Biochemist: The target is a helix-turn-helix transcriptional regulator from Hyphomicrobiales: MITPAQCRAARATLDWSQQQLAEASKIGNATIRNFESGKSSPQNATLDVLRRALEAAGIVFLADGEQADGGPGVRLAKR

The starting binder is an antibody Fv: VH: QVQLQESGPGLVKPSQTLSLTCTVSAYSSNSKYRYNWIRQHPGKGLEWIGYIKLNGFTVYNPSLKSRVTISRDTSKNQFSLKLSSVTAADTAVYYCARGDSEKDLSSWGQGTTLTVSS VL: DIQMTQSPSSLSASVGDRVTITCRASQNVASFLAWYQQKPGKVPKPLIYSASNLFSGVPSRFSGSGSGTDFTLTISSLQPEDVATYFCHQYFGLPKTFGAGTKLELK

Computed backbone of the complex, before any changes:
Amino acid sequence: MITPAQCRAARATLDWSQQQLAEASKIGNATIRNFESGKSSPQNATLDVLRRALEAAGIVFLADGEQADGGPGVRLAKR
Amino acid sequence: QVQLQESGPGLVKPSQTLSLTCTVSAYSSNSKYRYNWIRQHPGKGLEWIGYIKLNGFTVYNPSLKSRVTISRDTSKNQFSLKLSSVTAADTAVYYCARGDSEKDLSSWGQGTTLTVSS
Amino acid sequence: DIQMTQSPSSLSASVGDRVTITCRASQNVASFLAWYQQKPGKVPKPLIYSASNLFSGVPSRFSGSGSGTDFTLTISSLQPEDVATYFCHQYFGLPKTFGAGTKLELK
Repeated sequence: MITPAQCRAARATLDWSQQQLAEASKIGNATIRNFESGKSSPQNATLDVLRRALEAAGIVFLADGEQADGGPGVRLAKR
Repeated sequence: QVQLQESGPGLVKPSQTLSLTCTVSAYSSNSKYRYNWIRQHPGKGLEWIGYIKLNGFTVYNPSLKSRVTISRDTSKNQFSLKLSSVTAADTAVYYCARGDSEKDLSSWGQGTTLTVSS
Repeated sequence: DIQMTQSPSSLSASVGDRVTITCRASQNVASFLAWYQQKPGKVPKPLIYSASNLFSGVPSRFSGSGSGTDFTLTISSLQPEDVATYFCHQYFGLPKTFGAGTKLELK
């Protein structure tokens, strides 16, 4: 499931506001704001909708150590 | 009303690097703006090349990513396109344009023709 | 990549006619769709952003509609100065893409 930090990073990669993610995903802006700030943990179905909207716009989410074609990005080094 | 103006050599030989500069005349401290390069091949549609933001963040068209670099010079209100290893297929009119995520490509330069020829 | 298919590729119309040009995206682009007008030898001029909003200075005879995958540009009463090629542009997904254009001519 995407984390608040991954959601913020994906939006930043697309150069989107929270309101643009709301429009693309049909998820309320307040829900996105509270998720990204850590004030709430939405249901997994909601997180899937947010992830799919970001992927449809061109984001590639990576699992630990996963290699995939794509543009420039950042990832945390291993522990 | 921002004004953008492309400049470049007009003619480049195959295998060389194309280098274009866009000069932005209006104050551009707003961090939301995207400074794009777009090209239009003879008799064809438009192709988005990429953009750069004030902070240096870049996004490129994957079809050109291996050959393209977009950079900016904050002191000169300029941003630049470099496209390496050019072929005749890179002959086009090159435009610079400013926009943001709401109003994309809202201000355009006049375009500069770039011909790749021996 | 998100393909943008415009139709028709060209059309002829008379002054005063209502003109409709369509643009279909290969996948959902929400409302991140713009329209541009290009006259021969000129740079593209912005017309519509966010599917339906006019850029400043654009005559009110131009309007845009649609969301998701199907979009329409309408000229309510064609004027001679509207002879141009019209492009749709999606800025939802990466890479950003354009339609191939619709050439509008006078009869």

Numbering is sequential along its heavy chain (HC) and light chain (LC). How does it sit on the target?

Structural biologist: The structures, like every gain, loss or neutral effect, are computational estimates rather than measurements. HC R34 in CDR-H1 and HC K53 in CDR-H2 form salt bridges with target D15, a loop residue. Along a target helix, HC S101 in CDR-H3 hydrogen-bonds to Q20, and LC S31 to E23. LC F32 in CDR-L1 rests against target W16 and Q20, while LC F92 in CDR-L3 covers target W16, A24, A56 and A57.

Biochemist: For the first step, does LC V29I+K96Q make it bind better?

Structural biologist: Yes, predicted binding goes up, and this becomes the parent, the design that further substitutions build on. Neither position, in CDR-L1 and CDR-L3 respectively, steadily contacts the target before or after. Elsewhere, LC Q27 gains a hydrogen bond to the backbone of target A56, and LC S31 loses its bond to target E23. The effect may be indirect, through loop positioning.

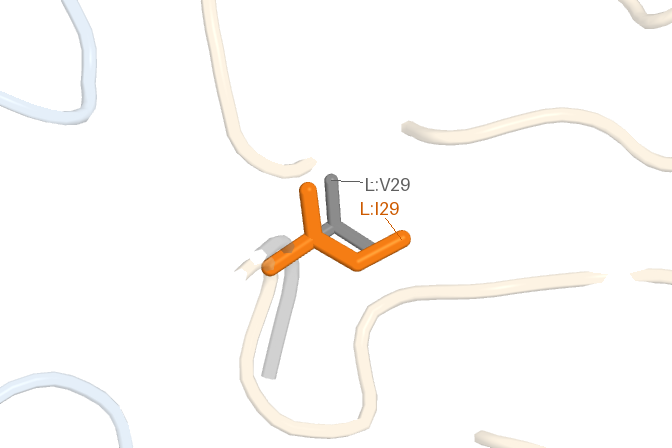
LC V29I, with no target residue near enough to draw; close-ups show old side chains in gray, new ones in orange and target residues in blue. Here and below, any dashes link polar atoms that lie close in one sampled model; only those that persist from model to model count as bonds in the text.

Biochemist: Is LC G93P+L94Q an upgrade?

Structural biologist: No, a predicted downgrade, so the parent stays. In its CDR-L3, LC G93 grazes target A57, and LC L94 shares a backbone-to-backbone hydrogen bond with that residue. Swapping flexible glycine for proline may distort this pairing, though the variant has no reliable pose to confirm it.

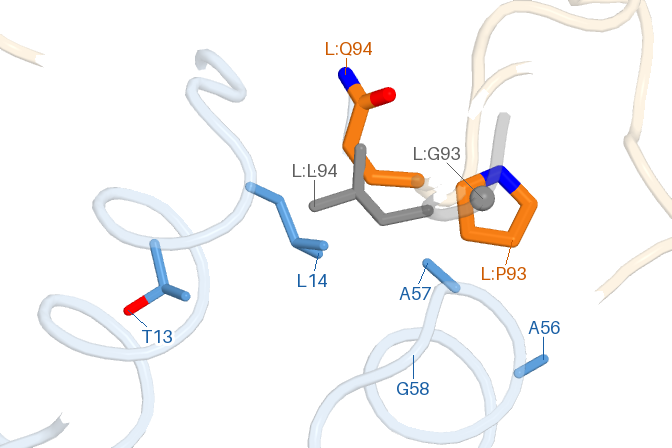
LC G93P+L94Q laid onto the parent's pose, near target T13, L14, A56, A57 and G58.

Biochemist: Does HC K53E + LC F32H outperform the parent?

Structural biologist: No, it is predicted to underperform badly. Glutamate puts a negative charge where HC K53 pairs with the negative target D15. Histidine offers a smaller, more polar ring where LC F32 meets target W16, Q20 and E23. Either could explain why no convincing complex emerges.

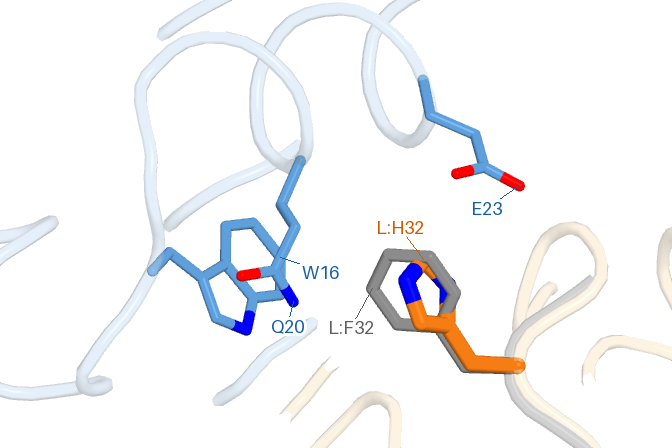
LC F32H laid onto the parent's pose, beside target W16, Q20 and E23.

Biochemist: Could LC F32N+G93S weaken the interaction?

Structural biologist: Yes, it is expected to weaken it greatly. The new contacts are uncertain, but asparagine lacks the broad aromatic face that LC F32 presents to target W16. Serine also adds a polar group near the methyl of target A57, which may contribute.

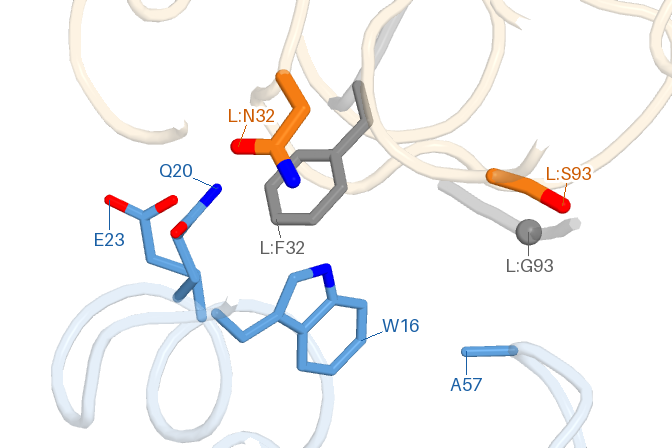
LC F32N+G93S with target W16, Q20, E23 and A57.

Biochemist: How should HC R34N+F57Y + LC F92V rank against the parent?

Structural biologist: Far below it in predicted binding, with no dependable pose. Asparagine cannot keep the salt bridge from HC R34 to target D15, and valine is probably too short to span the hydrophobic patch under LC F92. Tyrosine adds a hydroxyl to HC F57, which lies against target T13 from CDR-H2. These effects cannot be separated.

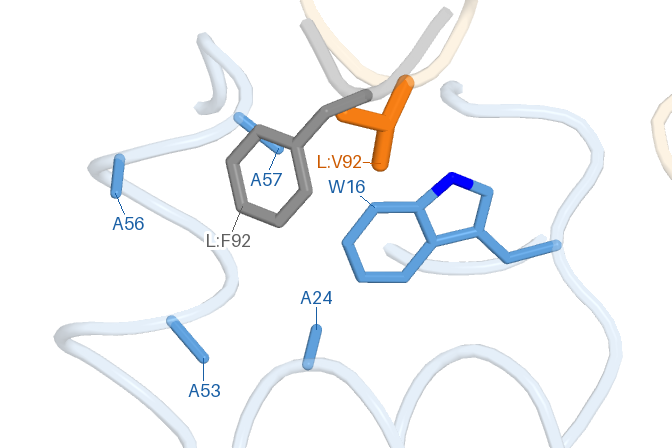
LC F92V with target W16, A24, A53, A56 and A57.

Biochemist: Weaker or stronger with LC A30N+F92M+L94S?

Structural biologist: Much weaker, by prediction, and its placement is unresolved. Methionine keeps LC 92 hydrophobic, but a flexible chain may fit target W16 and the nearby alanines less well than a flat ring. Polar side chains also arrive at LC 30, which skims target E23 and A24, and at LC 94, whose backbone bonds to target A57.

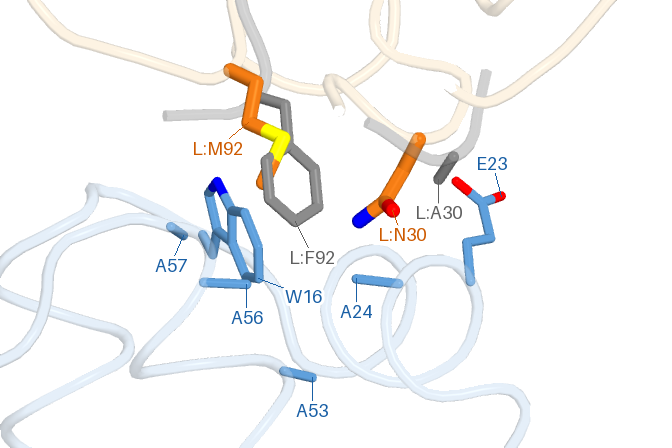
LC A30N+F92M with target W16, E23, A24, A53, A56 and A57.

Biochemist: Does HC K53H + LC A30P improve binding?

Structural biologist: No, computed binding drops sharply. Histidine is shorter than lysine and mostly uncharged, so it probably gives up the salt bridge to target D15. Proline could also bend CDR-L1 close to LC F32. Without a trustworthy pose, both remain inferences.

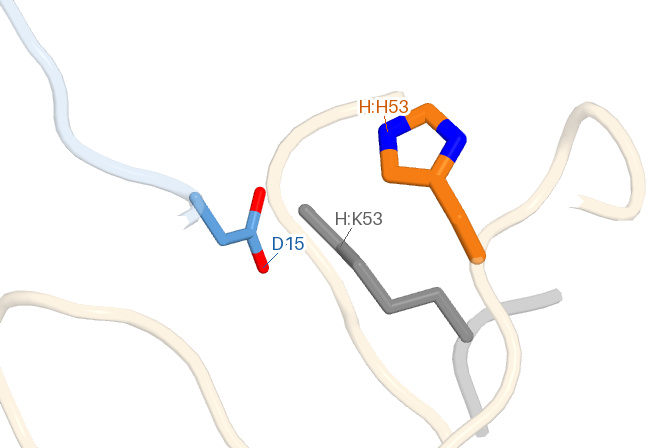
HC K53H beside target D15.

Biochemist: Would HC R34P + LC F92Y be an upgrade?

Structural biologist: No, a large predicted downgrade, with no clear binding arrangement. Proline removes the side chain that both pairs with the charge of target D15 and hydrogen-bonds to its backbone. Tyrosine keeps the LC 92 ring but brings a hydroxyl to a nonpolar patch; whether it would be tolerated alone is unknown.

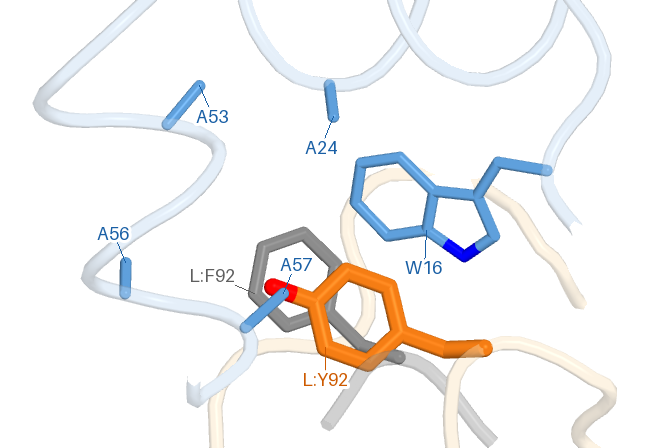
LC F92Y with target W16, A24, A53, A56 and A57.

Biochemist: Does HC R34N + LC L94V outperform the parent?

Structural biologist: No, its modelled binding falls far short, and it cannot be placed reliably. LC 94 contacts target A57 through its backbone, which valine could in principle still do. That makes losing the HC R34 salt bridge to target D15 the likelier cause, although branched valine might also shift CDR-L3.

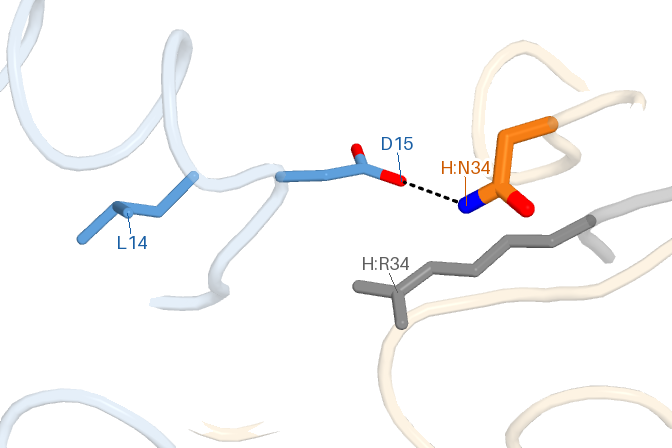
HC R34N beside target L14 and D15.

Biochemist: Could HC S101V + LC F32Y+G93F weaken the interaction?

Structural biologist: Yes, a large loss is predicted. Valine removes the HC S101 hydroxyl that bonds to target Q20. Tyrosine adds a hydroxyl to the LC 32 ring beside target W16, Q20 and E23, and phenylalanine puts considerable bulk near target A57. Crowding is plausible, but the new geometry is uncertain.

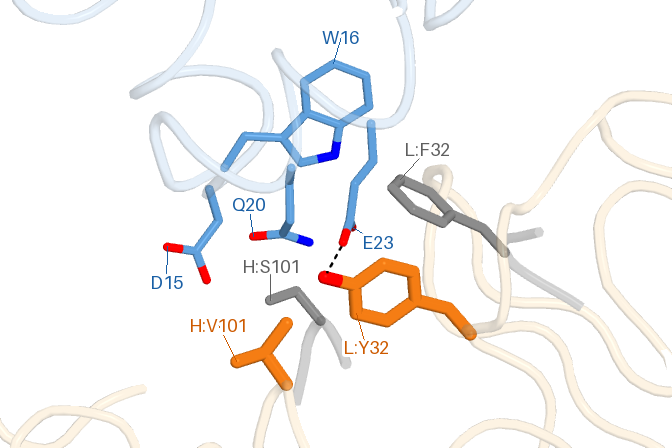
HC S101V + LC F32Y with target D15, W16, Q20 and E23.

Biochemist: Where does HC Y33I + LC L33F rank?

Structural biologist: About level with the parent in predicted binding, so it is not kept. Neither position, in CDR-H1 and CDR-L1, has a lasting target contact with either side chain. That may explain their tolerance, even next door to HC R34 and LC F32.

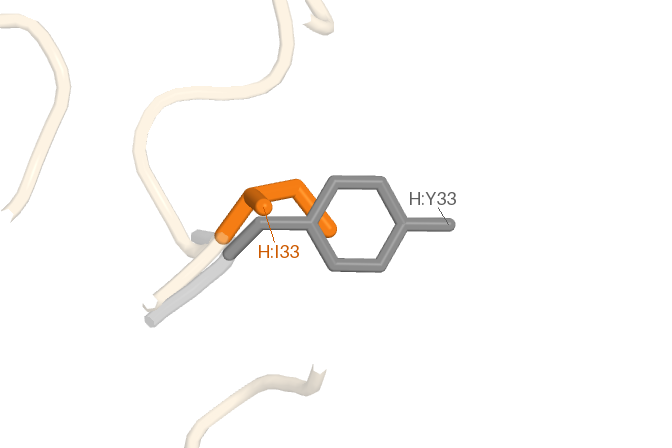
HC Y33I, with no target residue close enough to show.

Biochemist: Weaker or stronger with LC F32L+L94P?

Structural biologist: Far weaker in the predictions, with no settled pose. Leucine is hydrophobic but lacks the flat surface that LC F32 lays against target W16 and Q20. Proline has no backbone NH and restricts the loop, so it could disrupt the hydrogen bond between LC 94 and target A57.

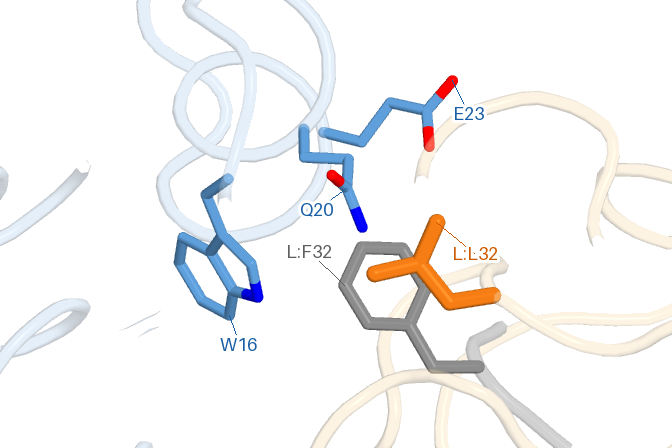
LC F32L with target W16, Q20 and E23.

Biochemist: Does HC Y33L + LC G93A make it bind better?

Structural biologist: Yes, predicted binding rises, and this is the new parent. LC A93 sits against target A57, which glycine only brushed, so the added methyl plausibly fills a small gap. HC 33 still has no steady contact, but the arrangement around target D15 shifts. HC S101 now lies against it and bonds to its backbone, while HC R34 loses that backbone bond. HC R34 and K53 lose their close packing with it but keep their salt bridges. Neither substitution can take sole credit.

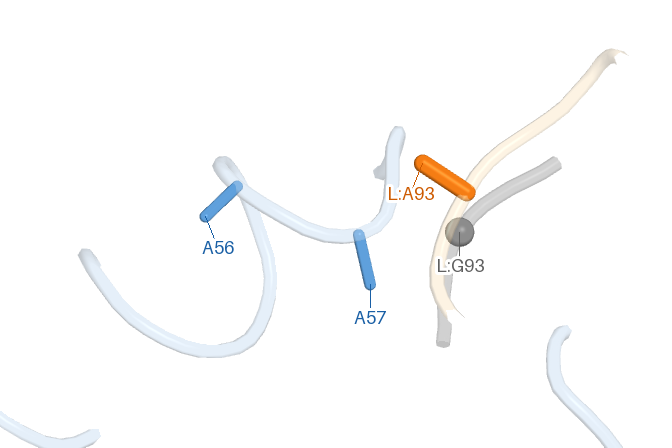
LC G93A beside target A56 and A57.

Biochemist: Is HC K53R+S101G + LC F92V an upgrade?

Structural biologist: No, a steep computed downgrade, leaving the pose in doubt. Arginine keeps the charge facing target D15 but changes its shape and reach. Glycine removes the HC S101 side chain from beside that aspartate and may loosen CDR-H3. Valine again takes away the ring covering target W16, A56 and A57.

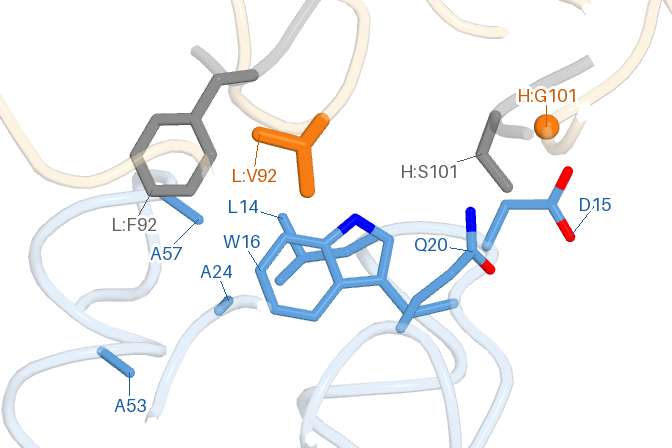
HC S101G + LC F92V with target residues including D15, W16, Q20 and A57.

Biochemist: Does HC N55S+D100S + LC L94A outperform the parent?

Structural biologist: Yes, it is predicted to bind better, and it becomes the parent. The contacts don't explain why. None of these positions, in CDR-H2, CDR-H3 and CDR-L3, steadily touches the target before or after; LC 94 has already lost its backbone bond going into this step. Removing the charge of HC D100 might ease repulsion from an acidic site, but that is conjecture.

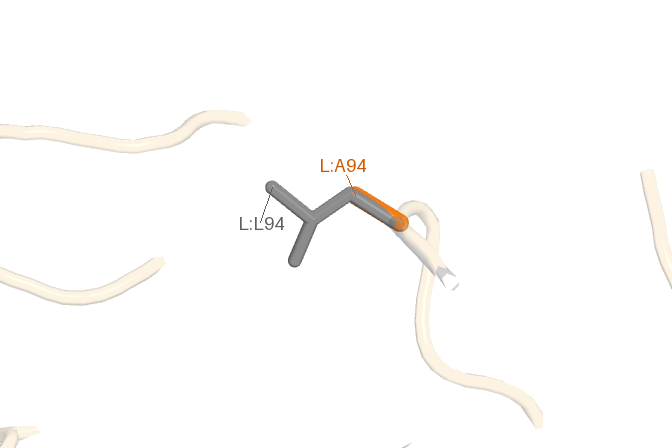
LC L94A, with no target residue within drawing range.

Biochemist: Could LC N28D+F92H weaken the interaction?

Structural biologist: Yes, it is expected to weaken it severely, so the parent stays. Histidine brings polarity to the patch formed by target W16, A56 and A57. LC N28 in CDR-L1 only just reaches target A24, and aspartate there might be repelled by the neighbouring target E23. There is no credible pose to distinguish these explanations.

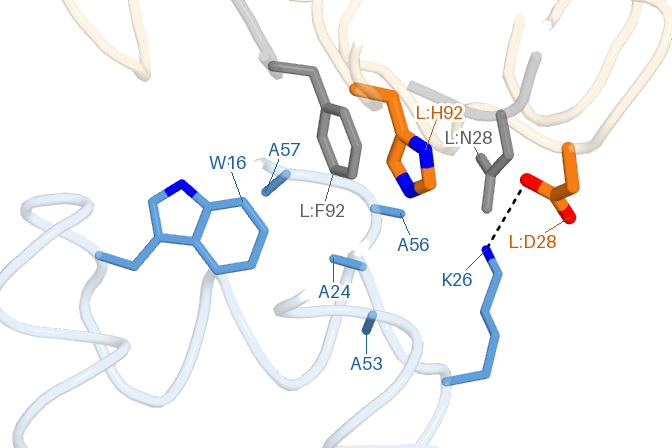
LC N28D+F92H with target W16, A24, K26, A53, A56 and A57.

Biochemist: Which design is best overall?

Structural biologist: The one carrying HC Y33L+N55S+D100S and LC V29I+G93A+L94A+K96Q: VH: QVQLQESGPGLVKPSQTLSLTCTVSAYSSNSKLRYNWIRQHPGKGLEWIGYIKLSGFTVYNPSLKSRVTISRDTSKNQFSLKLSSVTAADTAVYYCARGSSEKDLSSWGQGTTLTVSS VL: DIQMTQSPSSLSASVGDRVTITCRASQNIASFLAWYQQKPGKVPKPLIYSASNLFSGVPSRFSGSGSGTDFTLTISSLQPEDVATYFCHQYFAAPQTFGAGTKLELK

Its predicted binding is far better than the starting design's, and its interface is confidently modelled. HC K32, R34, K53 and S101 surround target D15, and HC F57 meets target P72. LC F32 and F92 share target W16, while LC A30 and A93 rest against target A24 and A57, respectively.

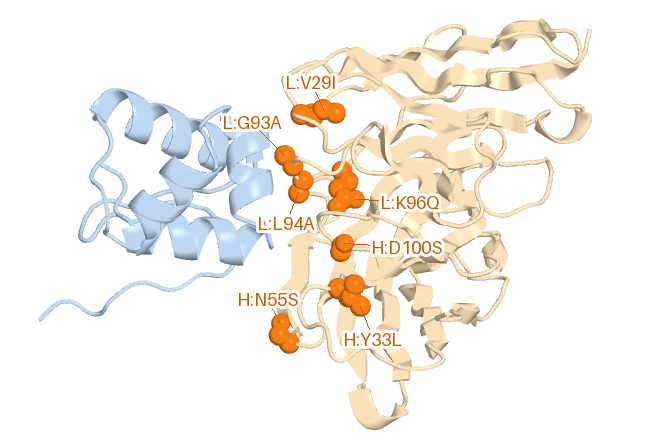
The final complex, with the target in pale blue, the binder in pale orange and side chains that differ from the start as orange spheres.

Biochemist: So what does this target want from a binder?

Structural biologist: The predictions favor positive charges around target D15, supplied by HC R34 and K53, with a small polar serine at HC 101 linking target D15 and Q20. They favor phenylalanine at LC 32 and LC 92 against target W16 and the adjoining helices, and a small nonpolar alanine at LC 93 beside target A57. There appears to be room for change at positions without steady contacts, such as HC 33.

They argue against removing or reversing those charges, trading either phenylalanine for an aliphatic or more polar side chain, and putting proline into the contact loops. Every substitution comes with others, so these preferences are inferred from combinations. Still, every variant that alters HC R34, HC K53, LC F32 or LC F92 is predicted to bind far worse, which favors keeping those four and adjusting the residues around them.